The starting design was a 124-residue nanobody directed at an acyl carrier protein from Streptomyces sp. ET3-23. It sat with its CDR2 and CDR3 loops against a largely helical face of the target.

Target sequence: MTGKHQVAQTIHEILTGPLDIAPECIRPETRLPDLGLDSLAYVELAVLISSAFGVEIDDEELRDVSVEQLTELVEQRRATA

Starting nanobody: QVQLQQSGGGLVQAGGSLRLSCAASGRTSDIKYVGWFRQAPGKEREFVGGIYLTINITTYADSVRGRFTISRDDAKATVYLQMNSLKPEDTAVYYCATRARGGSGPLRLNPDIWGQGTQVTVSS

Predicted starting complex, target first:
């Protein structure tokens, strides 16, 4: 429970810092495709999330999820890692 | 109004080590990322590794993972690339780079300030 807020905050920091996405464009229900990421940006996002959380997530897994769903995916992968 | 000054480099035998330095000057508090890139003769410049300073994450190209390590000294506004177990294939001009001129897009993919480059030569 307490870890979910830290995961969400770190994902937000990755999107707004390294990926340079305006914070006002991001809500829990926002789908990643709606943020205008190109294929290289999806690869970069996957690398950063995998590194930040010590999990394996690839760019193909990111193309159909919302920010909230991404948080849940990361939590699932950390629990089984 | 950020400048990057590189130092280090040189000639080393295979299996040896070198440390490269990338010292920032100017408005260094605006630097959120430093990346290392290299370009061998006749090849495209390639990503080597980088550090996202605000979230303290380092990433590396597969070809150097486990051999190269990026570290930082915030008091000196300097980022280091420690290169161990060097191979002849690591021979290249190495560049550090950052995004500090108000560009857009992912920081690693869109650097706009570059260091001057330093030659690393690894003899077999």
């Amino acid at each position: 429970m307490t870890g979910k807020h830290q995961v969400a905050q770190t994902i937000h920091e990755i999107l707004t810092g390294p990926l340079d996405i305006a914070p006002e464009c991001i809500r829990p229900e926002t789908r990643l495709p709606d943020l205008g990421l190109d294929s290289l940006a999806y690869v970069e996002l996957a690398v950063l999330i995998s590194s930040a959380f010590g999990v394996e997530i690839d760019d193909e897994e990111l193309r159909d999820v919302s920010v909230e769903q991404l948080t849940e995916l990361v939590e699932q992968r950390r629990a089984t890692a | 109004q950020v400048q990057l000054q590189q130092s280090g480099g040189g000639l080393v035998q295979a299996g040896g080590s070198l440390r490269l330095s990338c010292a920032a000057s100017g408005r260094t508090s605006d630097i959120k990322y430093v990346g290392w890139f290299r370009q061998a003769p006749g090849k495209e410049r390639e990503f080597v590794g980088g550090i996202y300073l605000t979230i303290n994450i380092t990433t590396y190209a597969d070809s150097v993972r486990g051999r190269f390590t990026i570290s930082r000294d915030d008091a000196k506004a300097t980022v280091y690339l420690q290169m161990n177990s060097l191979k002849p294939e690591d021979t290249a001009v190495y560049y550090c780079a950052t995004r500090a001129r108000g560009g857009s897009g992912p920081l690693r993919l869109n650097p706009d300030i570059w260091g001057q480059g330093t030659q690393v030569t690894v003899s077999s």

Residues are numbered sequentially along each chain, not by an antibody scheme. All structures and binding outcomes here were computed, not measured.

In CDR2, the binder's Tyr52 lay against target Pro18 and Leu48 and hydrogen-bonded to Glu44. In CDR3, Arg99 and Arg108 formed salt bridges with target Asp20 and Glu44, respectively, while Leu107 and Leu109 made hydrophobic contacts. Each variant was built on the best design so far, called the reference. Mutations always refer to the nanobody.

Gly105→Ala added a methyl group in CDR3, where the glycine backbone hydrogen-bonded to target Asp20. Our model suggested that it severely hindered recognition of the target. No reliable bound structure emerged, but the loop may need a backbone shape that only glycine adopts easily.

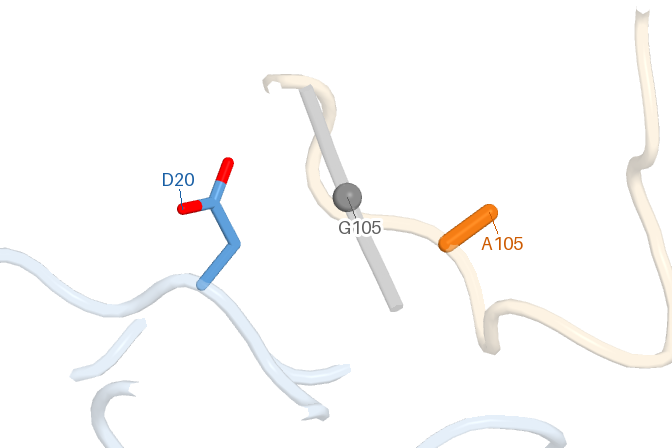
Gly105→Ala beside target Asp20, with the old side chain in gray, the new one in orange and target residues in blue. The close-ups each come from a single predicted structure, whose polar contacts are dashed; the text goes by what most predictions agree on, which may be fewer bonds.

Ile55→Thr changed a CDR2 residue that rested on target Pro18. By the model's reckoning, this was a far weaker binder than the reference. Its placement was uncertain, though a hydroxyl is plausibly a poor partner for proline's nonpolar ring.

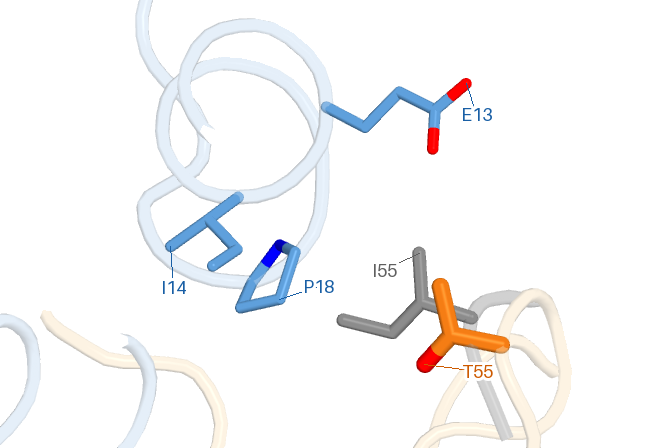
Ile55→Thr, overlaid on the reference pose, with target Glu13, Ile14 and Pro18.

Tyr52→Asp replaced the tyrosine that reached target Pro18, Leu48 and Glu44. Predicted binding deteriorated sharply, and the model could not settle on a complex. Aspartate probably both lost the ring's packing and brought a negative charge near Glu44.

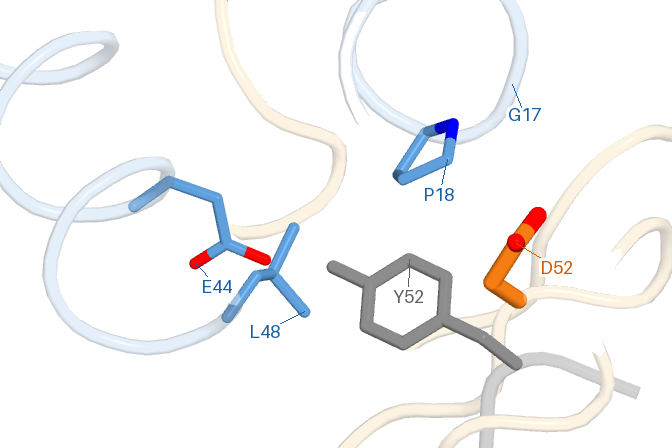
Tyr52→Asp with target Gly17, Pro18, Glu44 and Leu48.

Gly103→His enlarged a CDR3 residue that only grazed target Asp20. The model suggested that recognition suffered badly and offered no trustworthy pose. So slight a contact does not explain the loss, which may instead reflect the loop's conformation.

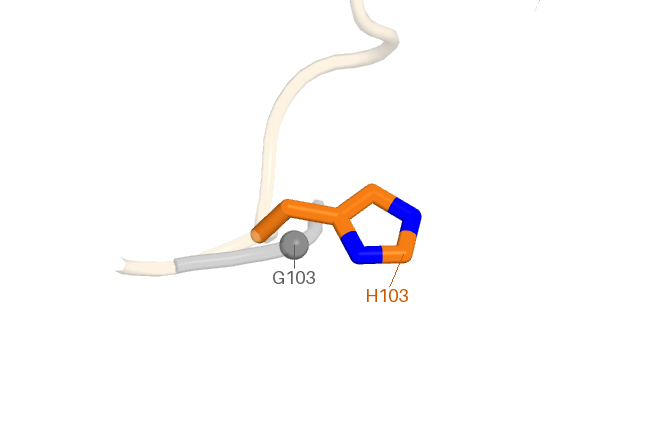
Gly103→His, with no target residue close enough to be drawn.

Leu107→Ile altered a residue that lay over target Gly17 and Pro18 and shared a backbone hydrogen bond with the proline. The variant was reckoned a much weaker binder, with no dependable docking. Since the two residues are isomers, side-chain shape presumably mattered here.

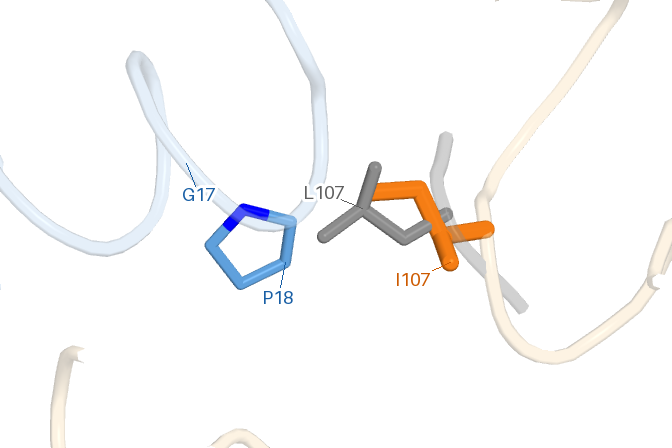
Leu107→Ile with target Gly17 and Pro18.

Leu109→Phe put an aromatic ring where the leucine had touched target Leu40. Predicted binding improved greatly, and this became the reference. Phe109 reached both Leu40 and Glu44. The binder's Tyr52 also gained packing against Glu44, while Arg108 lost its own but kept the salt bridge. The broader ring likely covered this stretch of helix more fully.

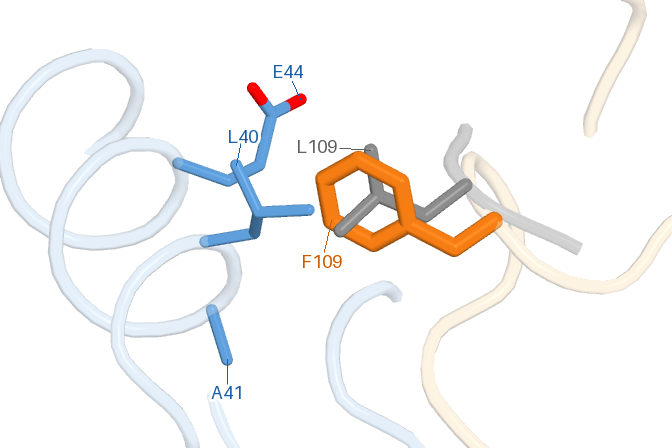
Leu109→Phe with target Leu40, Ala41 and Glu44.

Ile57→Trp/Ser104→Asp/Gly105→Leu/Phe109→Gln spanned both loops. Ile57 had contacted target Leu48 and Ala52, Ser104 and Gly105 had sat by Asp20, and Phe109 had covered Leu40 and Glu44. Our model suggested that the set strongly hindered recognition, leaving no credible complex. An acid near Asp20 and the loss of the phenyl ring are both suspects, but neither was isolated.

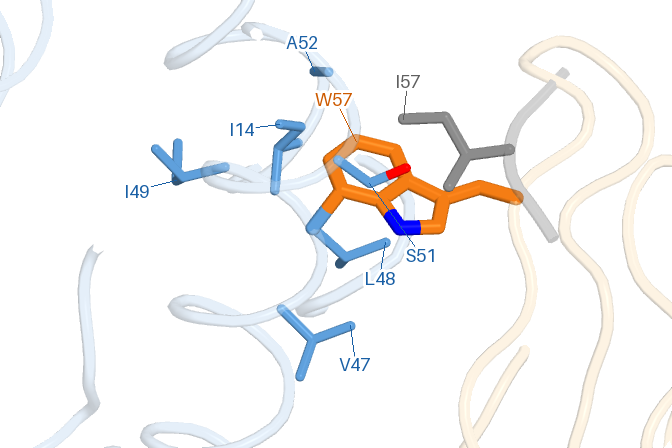
Ile57→Trp with target Ile14, Val47, Leu48, Ile49, Ser51 and Ala52.

Ile57→Lys/Thr59→Lys/Leu107→Trp/Phe109→Val changed three residues that met the target around Leu48, Pro18 and Leu40, plus Thr59, which skimmed Glu44, Val47 and Leu48. By the model's reckoning, it bound far more weakly than the reference and had no well-defined position. Lysines may suit this hydrophobic patch poorly, though the resized CDR3 side chains could equally be responsible.

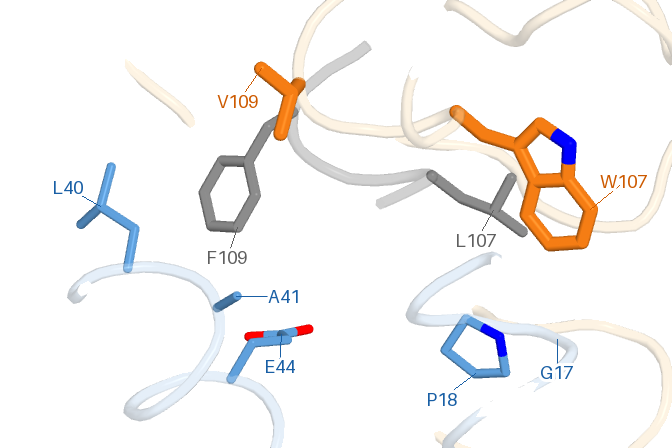
Leu107→Trp and Phe109→Val, overlaid on the reference pose, with target Gly17, Pro18, Leu40, Ala41 and Glu44.

Tyr52→His/Arg99→Phe/Ser104→Gly/Phe109→Leu replaced both aromatics touching target Glu44, the arginine paired with Asp20, and the serine nearby. Computed binding deteriorated steeply, and the pose was unresolved. Giving up a salt bridge while shrinking both aromatic residues may have removed too much at once.

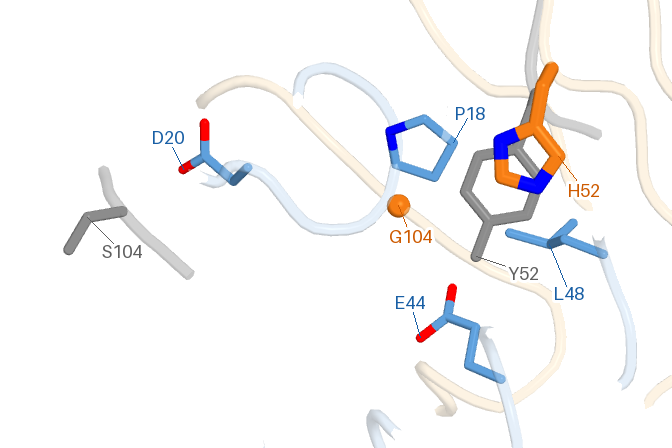
Tyr52→His and Ser104→Gly with target Pro18, Asp20, Glu44 and Leu48.

Gly105→Asn/Phe109→Trp enlarged the glycine bonded to target Asp20 and the ring over Leu40 and Glu44. The model suggested a major loss of recognition and could not place the nanobody convincingly. Losing the glycine might have been enough, so this says little about tryptophan.

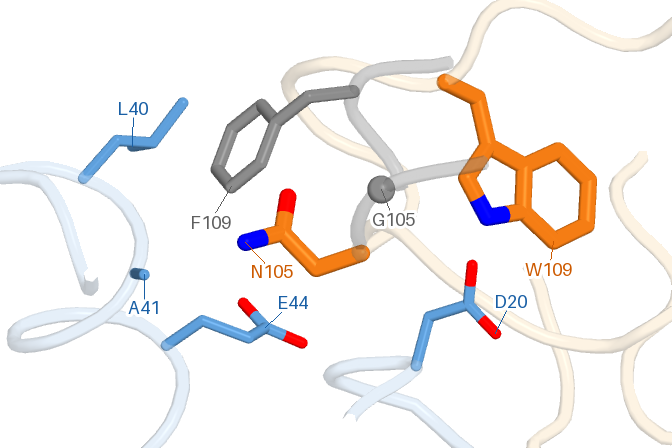
Gly105→Asn and Phe109→Trp with target Asp20, Leu40, Ala41 and Glu44.

Arg108→Tyr exchanged the arginine salt-bridged to target Glu44 for an aromatic residue. It was predicted to be a much weaker binder than the reference, with no reliable complex. The lost charge may have contributed, or a rigid ring may not fit where a flexible chain did.

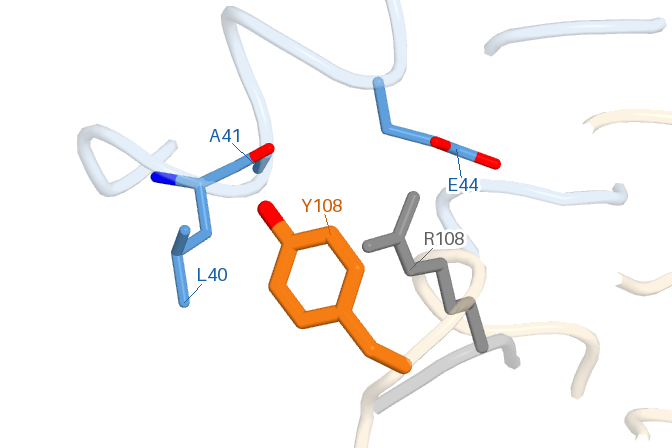
Arg108→Tyr, overlaid on the reference pose, with target Leu40, Ala41 and Glu44.

Ile57→Pro/Pro106→Ser put a proline where isoleucine met target Leu48 and Ala52, and removed the one touching Leu19. Modelled binding fell off heavily, and the docking became uncertain. Either mutation could have reshaped its loop, since proline restricts the backbone.

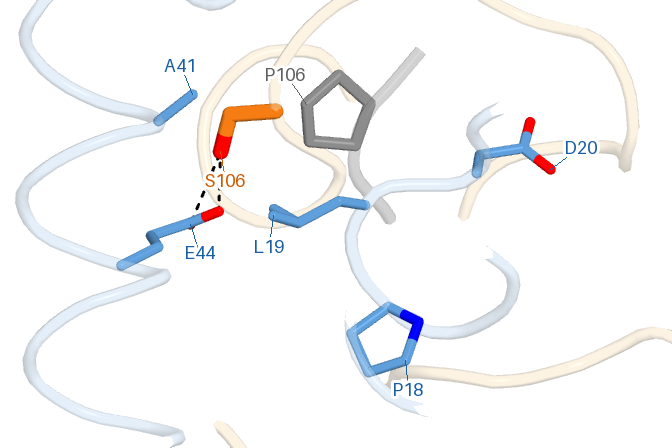
Pro106→Ser with target Pro18, Leu19, Asp20, Ala41 and Glu44.

Gly105→Leu, now on its own, revisited the backbone link to target Asp20. Our model suggested that it greatly hindered recognition, again without a dependable structure. With alanine and leucine each costly alone, this position seemed to tolerate little beyond glycine.

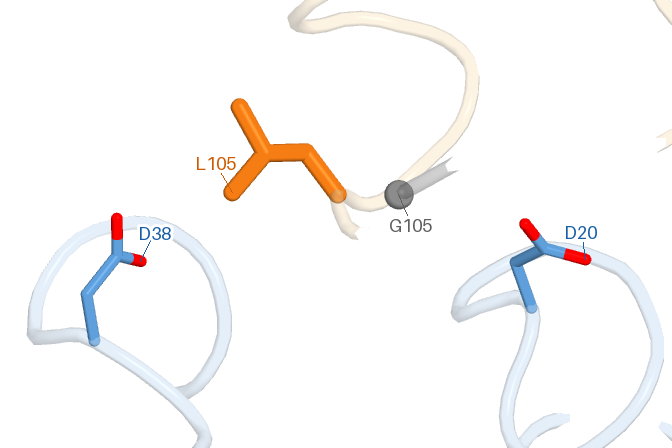
Gly105→Leu, overlaid on the reference pose, with target Asp20 and Asp38.

Asn56→Asp/Ser104→Arg changed a CDR2 residue with no consistent target contact and a CDR3 residue that brushed target Asp20. By the model's reckoning, this was a stronger binder, and it became the reference. Asp56 still made no stable contact, and Arg104 only grazed Asp20. The contacts do not explain the gain, although a positive charge near an acidic surface might help from a distance.

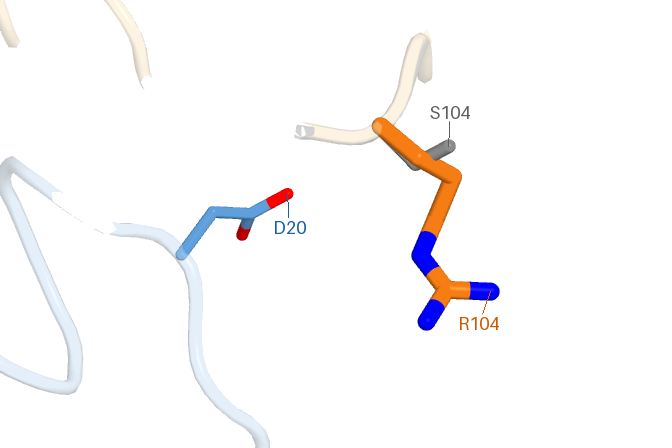
Ser104→Arg beside target Asp20.

Tyr52→Gly/Arg99→Tyr/Leu107→Phe/Phe109→Trp altered the tyrosine spanning target Pro18, Glu44 and Leu48, the salt bridge to Asp20, and the residues over Pro18 and Leu40. Predicted binding deteriorated drastically, and no convincing pose remained. Larger CDR3 rings may have been unable to make up for the missing tyrosine, but the effects cannot be separated.

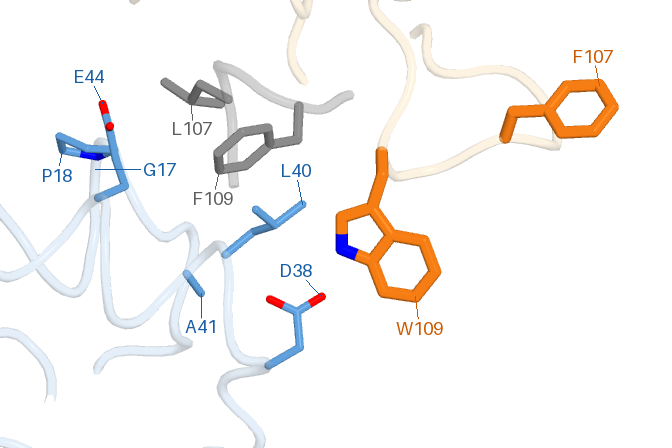
Leu107→Phe and Phe109→Trp, overlaid on the reference pose, with target Gly17, Pro18, Asp38, Leu40, Ala41 and Glu44.

Thr54→Ser/Ile55→Val/Ala100→Ser/Arg108→Met involved two residues without lasting target contacts, along with Ile55 on target Pro18 and Arg108 paired with Glu44. Our model suggested that the combination enhanced recognition, making it the new reference.

The nanobody shifted on the target. Ser54 now skimmed Gly17 and Pro18, Val55 touched Glu13 and Pro18, and Ser100 stayed out of contact. Met108 lay along Glu44 and Val47 and hydrogen-bonded to Glu44 through its backbone. The binder's Lys32, in CDR1, took over the Asp20 salt bridge from Arg99, while Ile57 gained target Ile14 and Thr59 settled against Val47. Gly105 lost its bond to Asp20, and Pro106 left Leu19.

No single mutation can take the credit, but a charge at 108 was evidently dispensable in this setting. Flexible methionine may fit where tyrosine did not, and valine, unlike threonine, kept position 55 nonpolar.

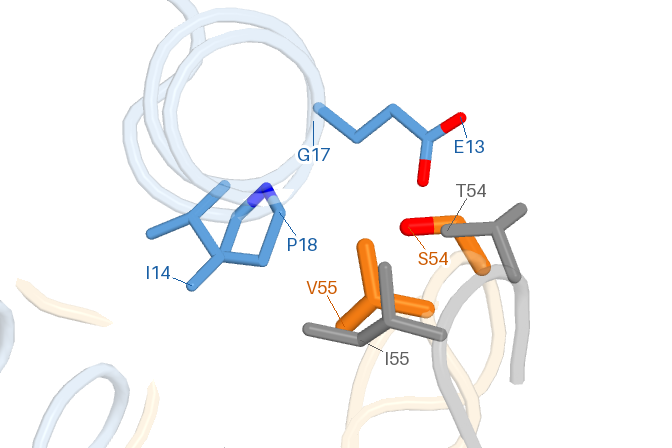
Thr54→Ser and Ile55→Val with target Glu13, Ile14, Gly17 and Pro18.

Leu107→Ala/Phe109→Leu trimmed two CDR3 residues. In the shifted pose, Leu107 touched target Pro18 and bonded to Glu44 through its backbone, while Phe109 covered Leu40, Val43 and Glu44. The variant was reckoned a far weaker binder than the reference. Ala107 merely brushed Glu44, and Leu109 hardly reached Leu40. The binder's Pro106 also lost target Ala41, and Met108 lost its packing and hydrogen bond with Glu44, suggesting that the larger side chains had held this whole segment in place.

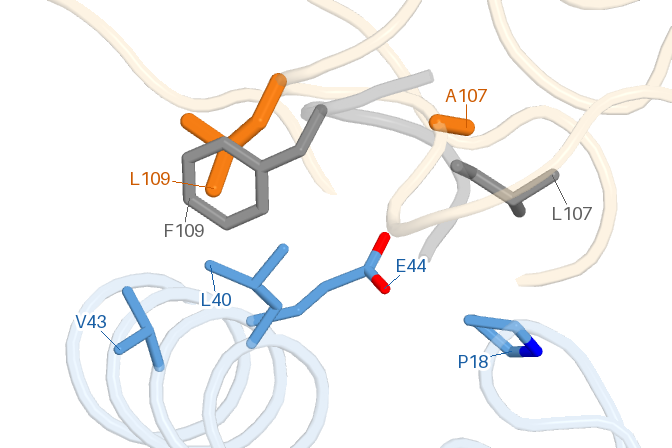
Leu107→Ala and Phe109→Leu with target Pro18, Leu40, Val43 and Glu44.

Lys32→Arg/Tyr52→Thr/Leu107→Val/Phe109→Leu changed the lysine paired with target Asp20, the tyrosine across Pro18, Glu44 and Leu48, and the same two CDR3 residues. Predicted binding deteriorated substantially. Arg32 kept the salt bridge, Val107 kept leucine's contacts, and Thr59 gained a hydrogen bond to target Ser51. However, Thr52 retained only Pro18, and Leu109 made just glancing contact with Leu40 and Glu44. Losing the two aromatic rings was the likeliest cause.

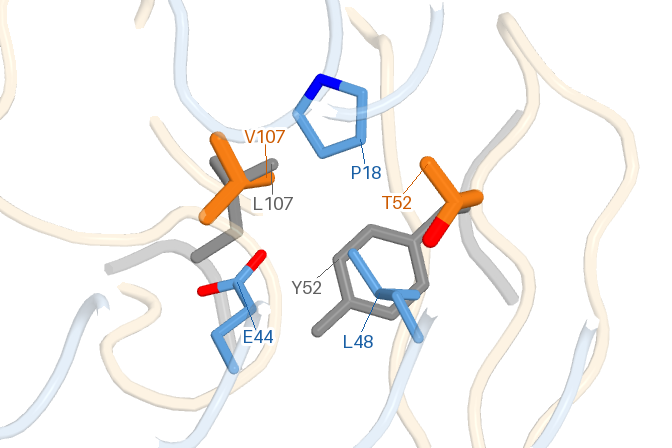
Tyr52→Thr and Leu107→Val with target Pro18, Glu44 and Leu48.

The best design overall carried Thr54→Ser/Ile55→Val/Asn56→Asp/Ala100→Ser/Ser104→Arg/Arg108→Met/Leu109→Phe. It was predicted to bind far better than the start, and its interface was modelled with confidence.

Final nanobody: QVQLQQSGGGLVQAGGSLRLSCAASGRTSDIKYVGWFRQAPGKEREFVGGIYLSVDITTYADSVRGRFTISRDDAKATVYLQMNSLKPEDTAVYYCATRSRGGRGPLMFNPDIWGQGTQVTVSS

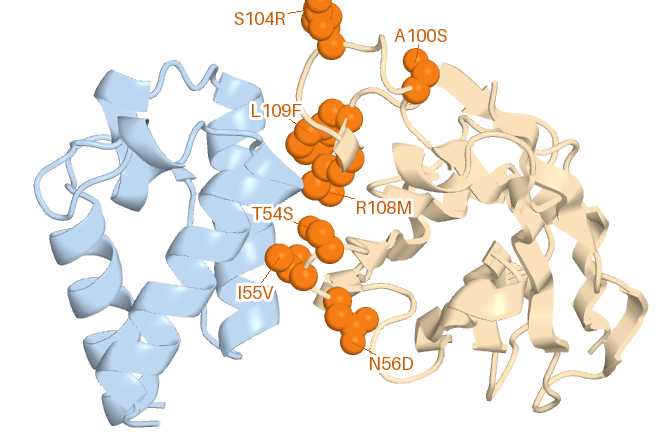
The whole final complex, with the target in pale blue, the binder in pale orange and side chains that differ from the start as orange spheres.

For this target, the predictions favor close hydrophobic coverage of the helices, with hydrogen bonds to Glu44. Two binder aromatics appear central: Tyr52 across target Pro18, Glu44 and Leu48, and Phe109 over Leu40, Val43 and Glu44. Around them, the model prefers nonpolar residues, with Val55 and Leu107 on target Pro18, Ile57 against Ile14, Leu48 and Ala52, and Met108 along Glu44 and Val47. Pro106 and Thr59 add further packing, and a positive side chain, here Lys32, pairs with target Asp20.

The predictions argue against shrinking either aromatic, making position 55 polar, reshaping Leu107 or putting tyrosine at 108. They also favor leaving Gly103 and Gly105 alone, although those were varied only before the pose shifted.